# Shaping a minibinder against acylphosphatase

The binder covers a patch of acylphosphatase where a glycine-containing loop runs into a helix bearing basic side chains, bordered by strand residues and the end of the chain. The binder has 64 residues and meets this surface with two helices. All structures and effects on binding described here come from computation, not from measurement.

Target sequence: MTVRVLVSGFVQGVGFRHFIKSNAQSLNIKGWVKNLPDGKVEAMLHGDEEKIEHLIAICKKGPFLSEVEDMRVEKIKSAEAFEKFEIIHS

Starting binder: NNESEEELEEDRDLIDMFIEMLQKAIQILNDPDATVAQLEMAIKILAFVRVEMERFLRRKRAQQ

Folding the sequences together gives this model.
């Protein structure tokens, strides 16, 4: 299963990308996460459906200093192969 | 080996996280209209980064 997640709020500069990567690795989820120019965080999550649902619930809370205001999840029909979870830097 | 490369990537990710968070604190301090709440957030960022950098340093020392 593959989903794209878009996180809005006070979510950049608070360790959100590292938070997602650490939890994704613990759940054996592959993909990536990056900061967008508009202040949002975007992630691609590939793995077991139950594990992805768990990571989404974790992300709704966010790391300690974050304030998640909105989260959009889109199921991706065709998934590219992912061998690890990586943080994409600008 | 792959464990060594993954460990170096994790270290780089952590350092990049520290830098990004410190840059956010600097951004708040440079804003002449920063509110008390924003300045309190900058203090929280600094406190969090200090704790996490100390944990990082302890791990690095244990690897020597």
């Amino acid at each position: 299963m593959t989903v794209r997640v878009l996180v809005s709020g006070f979510v950049q500069g608070v360790g959100f990308r590292h938070f997602i990567k650490s939890n994704a690795q613990s759940l054996n989820i592959k993909g990536w996460v990056k900061n967008l120019p508009d202040g949002k965080v975007e992630a691609m999550l590939h793995g077991d459906e139950e594990k992805i649902e768990h990571l989404i619930a974790i992300c709704k809370k966010g790391p300690f200093l974050s304030e998640v205001e909105d989260m959009r999840v889109e199921k991706i029909k065709s998934a590219e192969a992912f061998e690890k979870f990586e943080i994409i830097h600008s | 080996n792959n464990e060594s490369e993954e460990e170096l990537e994790e270290d780089r990710d952590l350092i990049d996280m520290f830098i990004e968070m410190l840059q956010k604190a600097i951004q708040i301090l440079n804003d002449p209209d920063a509110t008390v709440a924003q300045l309190e957030m900058a203090i929280k960022i600094l406190a969090f980064v200090r704790v996490e950098m100390e944990r990082f340093l302890r791990r690095k020392r244990a690897q020597q």

Each round edits the best design so far, initially the starting binder, and edits carry forward only if they improve on it.

## Round 1

Q: What do Glu20Asn and Lys24Arg do in the binder's first helix?

A: Predicted affinity decreases sharply. Binder Glu20 forms a salt bridge with target Arg17 and hydrogen bonds with target Asn35 and the Gly13 backbone, while binder Lys24 lies against target Phe10 and Gly13. The variant cannot be placed reliably. Losing the negative charge may matter, but the edits are not tested separately.

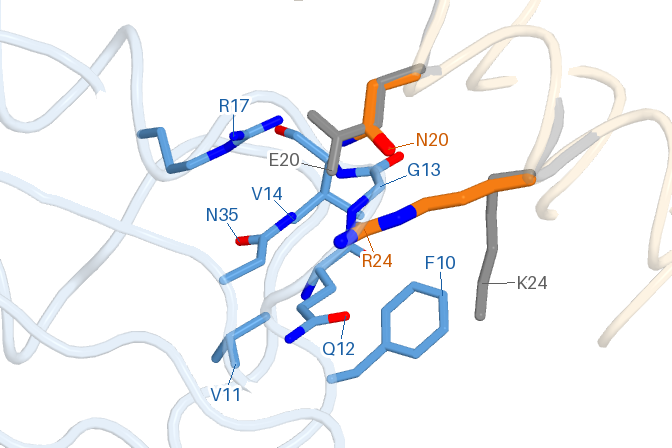
Glu20Asn and Lys24Arg are overlaid on the earlier pose, with old side chains gray, new ones orange, and target residues including Phe10, Gly13, Arg17 and Asn35 blue. Dashes in these pictures mark polar contacts in a single prediction; only those that persist from model to model count as bonds in the text.

## Round 2

Q: How do Asp13Glu and Asp16Ser fare in the same helix?

A: The modelled interaction gets weaker. The longer Glu13 keeps the salt bridge to target Lys21 but gives up contact with target Ile87, and Ser16 only grazes target His89, where aspartate rested. Elsewhere, binder Glu9 loses target Lys21, binder Leu14 leaves target His18, and binder Glu20 loses its backbone hydrogen bond, suggesting that the helix shifts.

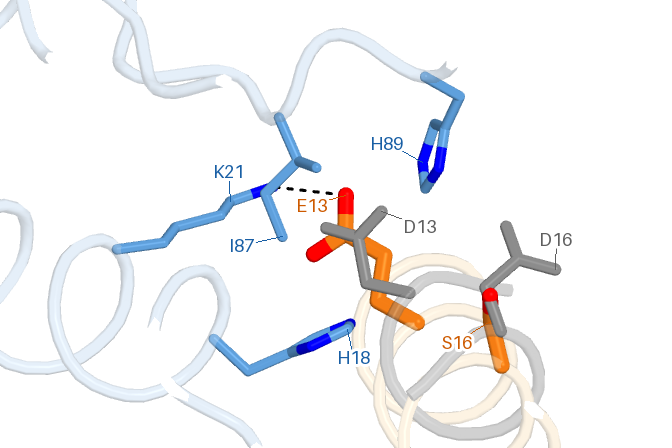
Asp13Glu and Asp16Ser appear with target His18, Lys21, Ile87 and His89.

## Round 3

Q: What follows from Ile45Pro in the second helix?

A: The edit is computed to be highly unfavorable. Binder Ile45 only brushes target Gly13 and Leu65, yet no dependable complex emerges with proline. Proline lacks the backbone NH needed for helical hydrogen bonding, so it may distort the binder itself.

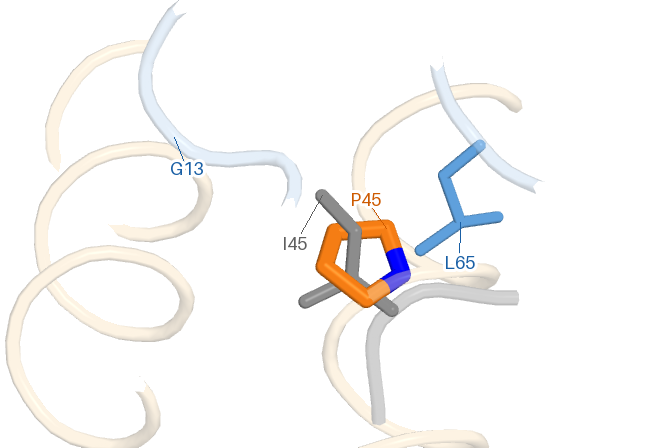
Ile45Pro is shown near target Gly13 and Leu65.

## Round 4

Q: What happens when Asp13Glu is paired with Glu20Ser?

A: The modelled interaction gets much weaker, and the binder's position becomes uncertain. Binder Asp13 normally meets target Lys21 and Ile87, and binder Glu20 reaches target Gly13, Arg17 and Asn35. A short, neutral serine probably cannot replace that acid, though either edit could contribute.

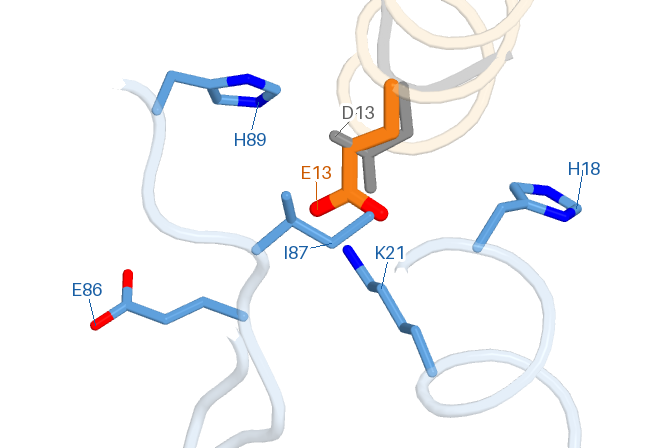
Asp13Glu is superimposed on the earlier pose beside target Lys21, Ile87 and His89.

## Round 5

Q: How does the first helix take Met17Asp?

A: Predicted affinity decreases greatly, with no trustworthy binding arrangement. Binder Met17 rests on target Gly15 and His18, where the loop joins the helix. Aspartate is shorter and costly to remove from water, so it likely suits this close packing poorly.

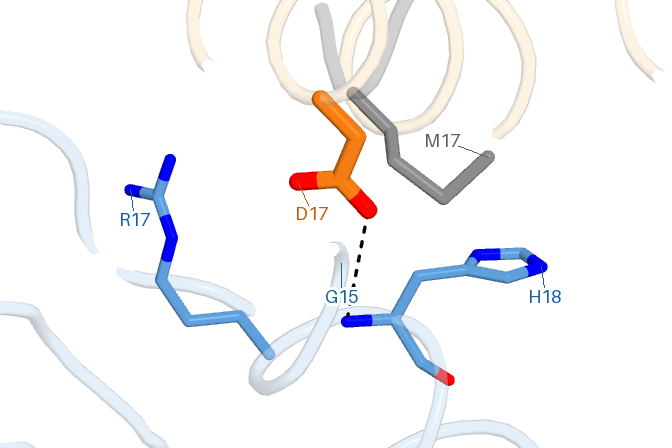
Met17Asp is drawn with target Gly15, Arg17 and His18.

## Round 6

Q: What do the aromatic edits Lys44Phe and Ile45Tyr bring to the second helix?

A: Together they are computed to be very unfavorable. Binder Lys44 leans on target Leu65, and binder Ile45 sits at the fringe of that residue and target Gly13. The rings may crowd this space, but without a reliable pose that remains a guess.

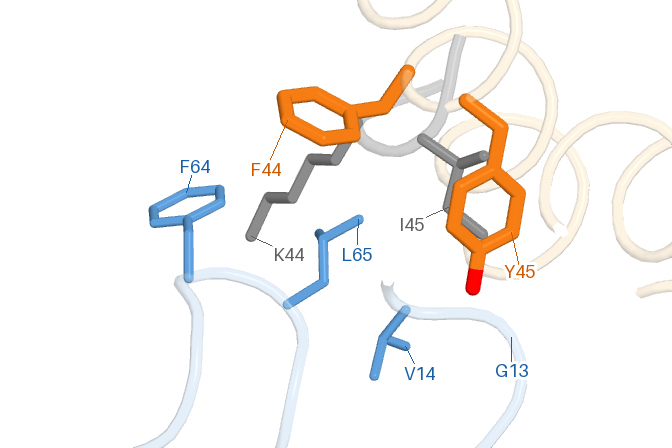
Lys44Phe and Ile45Tyr appear beside target Gly13, Val14, Phe64 and Leu65.

## Round 7

Q: What about Glu10Tyr and Lys44Glu, one in each helix?

A: Predicted affinity is essentially unchanged, so neither is kept. Binder position 10 trades a glancing contact with target Gln25 for another with His18. Glu44 only skims target Leu65, and binder Met41 loses contact with it, which suggests that this packing contributes little.

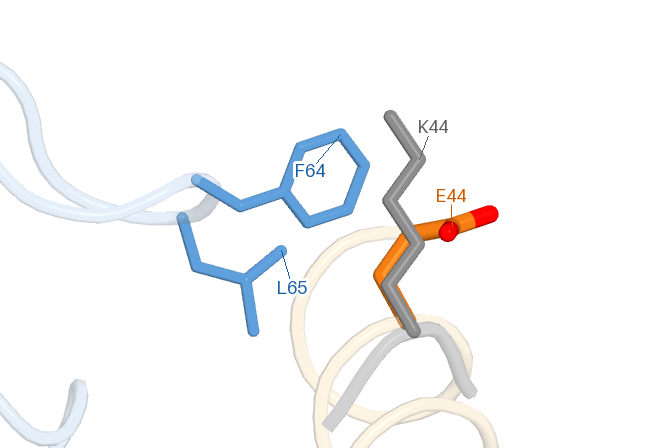
Lys44Glu is shown with target Phe64 and Leu65.

## Round 8

Q: How do the neighboring edits Asp13Lys and Leu14Ile turn out?

A: The modelled interaction gets far weaker, leaving no convincing placement. Lysine puts a positive charge where binder Asp13 pairs with target Lys21, so repulsion is plausible. Isoleucine branches closer to the backbone and may also disturb the fit of binder Leu14 against target His18.

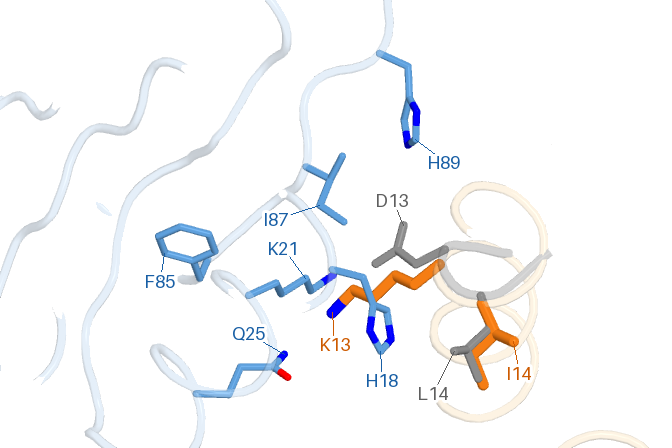
Asp13Lys and Leu14Ile are laid over the earlier pose near target His18, Lys21 and Ile87.

## Round 9

Q: What is the effect of the amides Asp13Asn and Met17Gln?

A: Predicted affinity decreases steeply, and the bound arrangement is unresolved. Asparagine removes the charge facing target Lys21, while glutamine brings a polar tip to the packing site at target Gly15 and His18. Similar size seems insufficient for at least one of these positions.

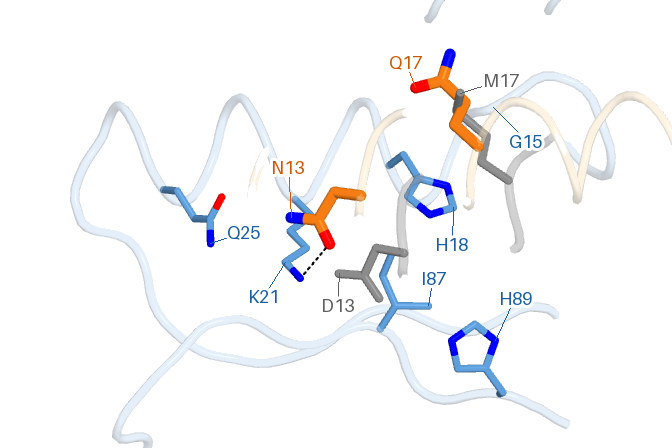
Asp13Asn and Met17Gln appear with target Gly15, His18, Lys21 and Ile87.

## Round 10

Q: What comes of shortening side chains with Glu20Asp and Val49Ala?

A: The pair is computed to be favorable, and both edits carry forward. Binder Asp20 no longer presses against target Gly13 but keeps the bonds to its backbone, Arg17 and Asn35. Binder Asp16 gains a salt bridge to target Arg17, and binder Asp13 and Asp16 gain hydrogen bonds to target His89, although binder Lys44 eases off target Leu65.

The shorter acid may let the first helix settle closer. Position 49, in the second helix, has no lasting target contact before or after, but could act through the binder's fold, so neither edit alone gets the credit.

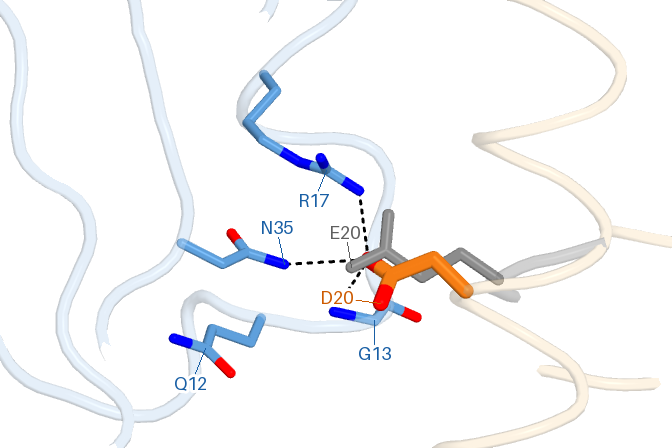
Glu20Asp is drawn among target Gln12, Gly13, Arg17 and Asn35.

## Round 11

Q: What does Arg59Thr do near the end of the second helix?

A: The modelled interaction stays about the same, and Arg59 remains. Neither side chain engages the target consistently, which fits a position away from the interface.

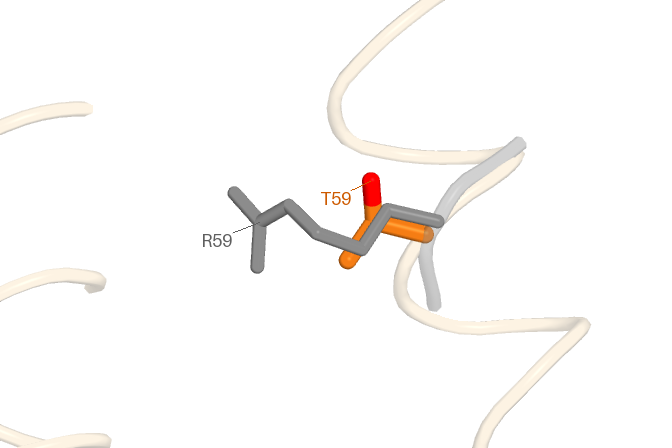
Arg59Thr is shown with no target residue near enough to draw.

## Round 12

Q: How does the design respond to Leu14Ile and Asp16Val?

A: Predicted affinity decreases. Ile14 scarcely reaches target His18, where leucine nestled. Val16 still touches target His89 but cannot hydrogen bond to it or form the salt bridge with target Arg17. Binder Asp20 also loses its hydrogen bonds to target Gly13 and Asn35, hinting that these polar contacts depend on one another.

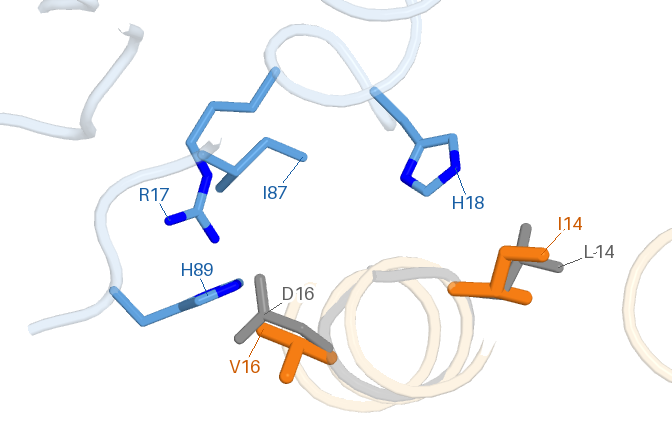
Leu14Ile and Asp16Val appear with target Arg17, His18, Ile87 and His89.

## Round 13

Q: Where do Glu10Arg and Met21Leu lead?

A: These first-helix edits are computed to be unfavorable. Position 10 has no persistent contact either way, and Leu21 meets target Val14 as methionine does. However, binder Asp16 loses its salt bridge to target Arg17, and binder Asp20 its hydrogen bonds to target Gly13 and Asn35. Branched leucine might shift the helix, or arginine might suit this basic surface poorly.

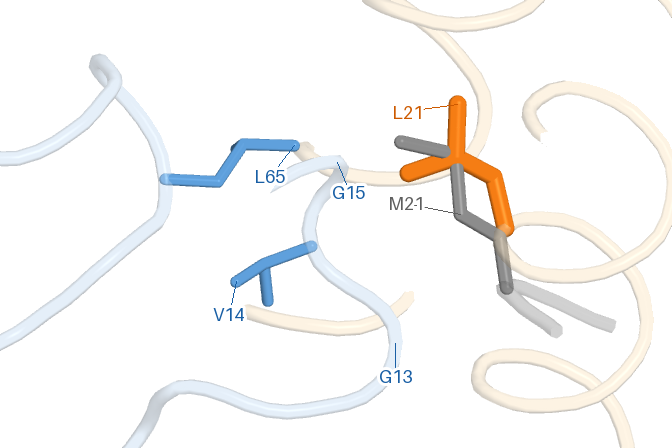
Met21Leu is shown beside target Gly13, Val14, Gly15 and Leu65.

## Round 14

Q: What results from Glu9Asp with Lys44Trp?

A: The modelled interaction gets weaker. Binder Glu9, early in the first helix, bridges to target Lys21 and Lys84, whereas the shorter Asp9 reaches only Lys21. Binder Asp16 also loses target Arg17. Trp44, like the lysine, hardly meets target Leu65, so the lost salt bridges seem the likelier explanation.

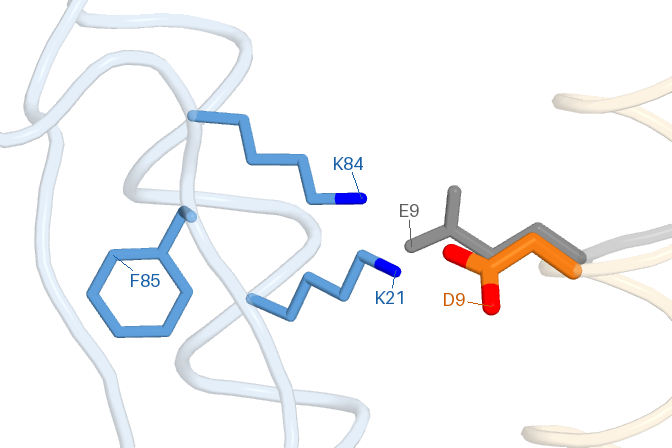
Glu9Asp is drawn with target Lys21, Lys84 and Phe85.

## Round 15

Q: How does Met21Asn fare on its own?

A: Predicted affinity decreases by a wide margin, and no reliable pose is found. Binder Met21 covers target Val14, a nonpolar side chain in the loop. A shorter, polar asparagine probably cannot supply that hydrophobic contact.

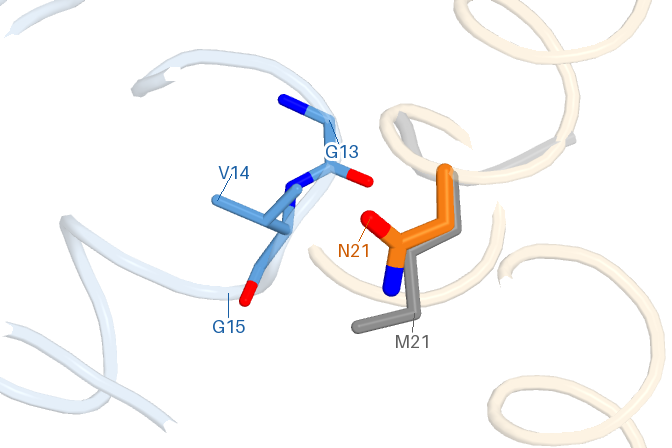
Met21Asn is overlaid on the earlier pose by target Gly13, Val14 and Gly15.

## Round 16

Q: What does Met41Lys change in the second helix?

A: Predicted affinity increases, and the edit joins the best design so far. Lys41 preserves methionine's contact with target Phe10 while adding a hydrogen bond to the target's Leu65 backbone and a salt bridge to its Glu67. Binder Ile28 now meets Phe10 too. Lysine seems to suit this mixed site because its carbon chain can lie along the ring while its charged tip reaches polar partners.

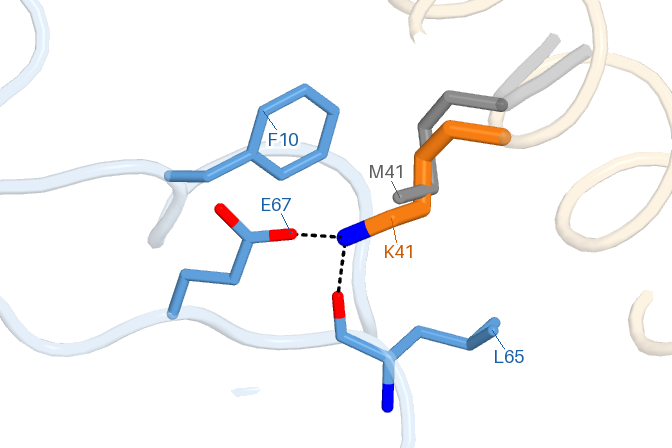
Met41Lys appears with target Phe10, Leu65 and Glu67.

## Round 17

Q: What happens with Glu7Gln and Lys44Met?

A: Predicted affinity holds roughly level, and neither edit is adopted. Binder position 7, in the first helix, makes no stable target contact in either form. Met44 settles against target Phe64 and Leu65, where lysine only brushes Leu65, but the added contact brings no evident benefit.

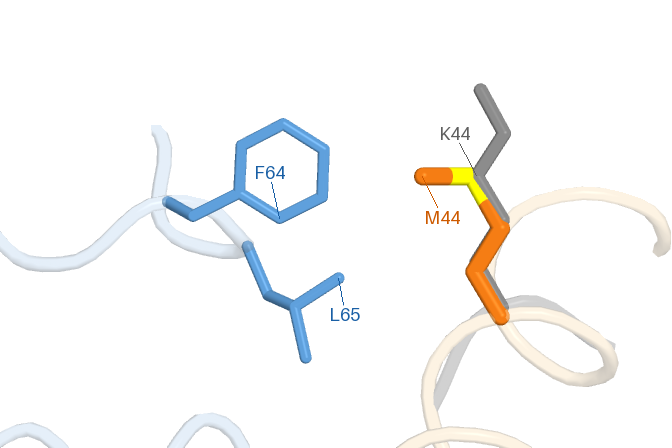
Lys44Met is shown next to target Phe64 and Leu65.

## Round 18

Q: How does Met17Leu combine with the reversal Asp20Glu?

A: The combination is computed to be strongly unfavorable. Leu17 keeps target His18 but loses Gly15, and binder Met21 comes away from target Val14. Glu20 retains aspartate's polar partners and again presses on target Gly13. Poorer packing along the loop may be responsible, though each edit's share is unknown.

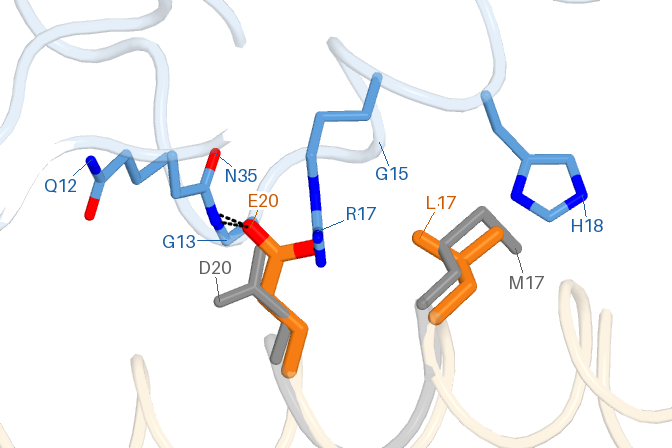
Met17Leu and Asp20Glu appear with target Gly13, Gly15, Arg17, His18 and Asn35.

## The resulting design

The best design overall comes from round 16 and carries Glu20Asp, Met41Lys and Val49Ala. Its modelled interaction is much stronger than that of the starting binder, and its interface is predicted with confidence.

Final binder: NNESEEELEEDRDLIDMFIDMLQKAIQILNDPDATVAQLEKAIKILAFARVEMERFLRRKRAQQ

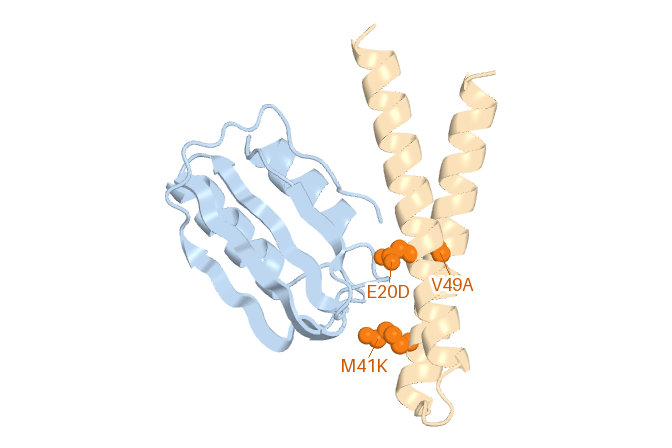
The whole complex shows the target in pale blue and the binder in pale orange, with the side chains from Glu20Asp, Met41Lys and Val49Ala as orange spheres.

## What this target wants from a binder

The predictions favor a row of acids along the binder's first helix: Glu9 for target Lys21 and Lys84, Asp13 for target Lys21 and His89, Asp16 for target Arg17 and His89, and Asp20 for target Arg17, Asn35 and the Gly13 backbone. Length appears to matter alongside charge, although this evidence comes from paired edits.

Beside the acids, they favor flexible, nonpolar methionines at binder positions 17 and 21, covering target Val14, Gly15 and His18. On the second helix, they favor Lys41, which spans target Phe10, Leu65 and Glu67. Binder positions 7 and 59 appear tolerant, and extra contact at 44 shows no clear gain.

The predictions argue against short polar residues at binder positions 17 and 21 and against proline at 45. With less certainty about the individual edits, they also disfavor neutralizing or reversing the interface acids, replacing Met17 or Met21 with leucine, isoleucine at 14, and aromatic rings at 44 and 45 together.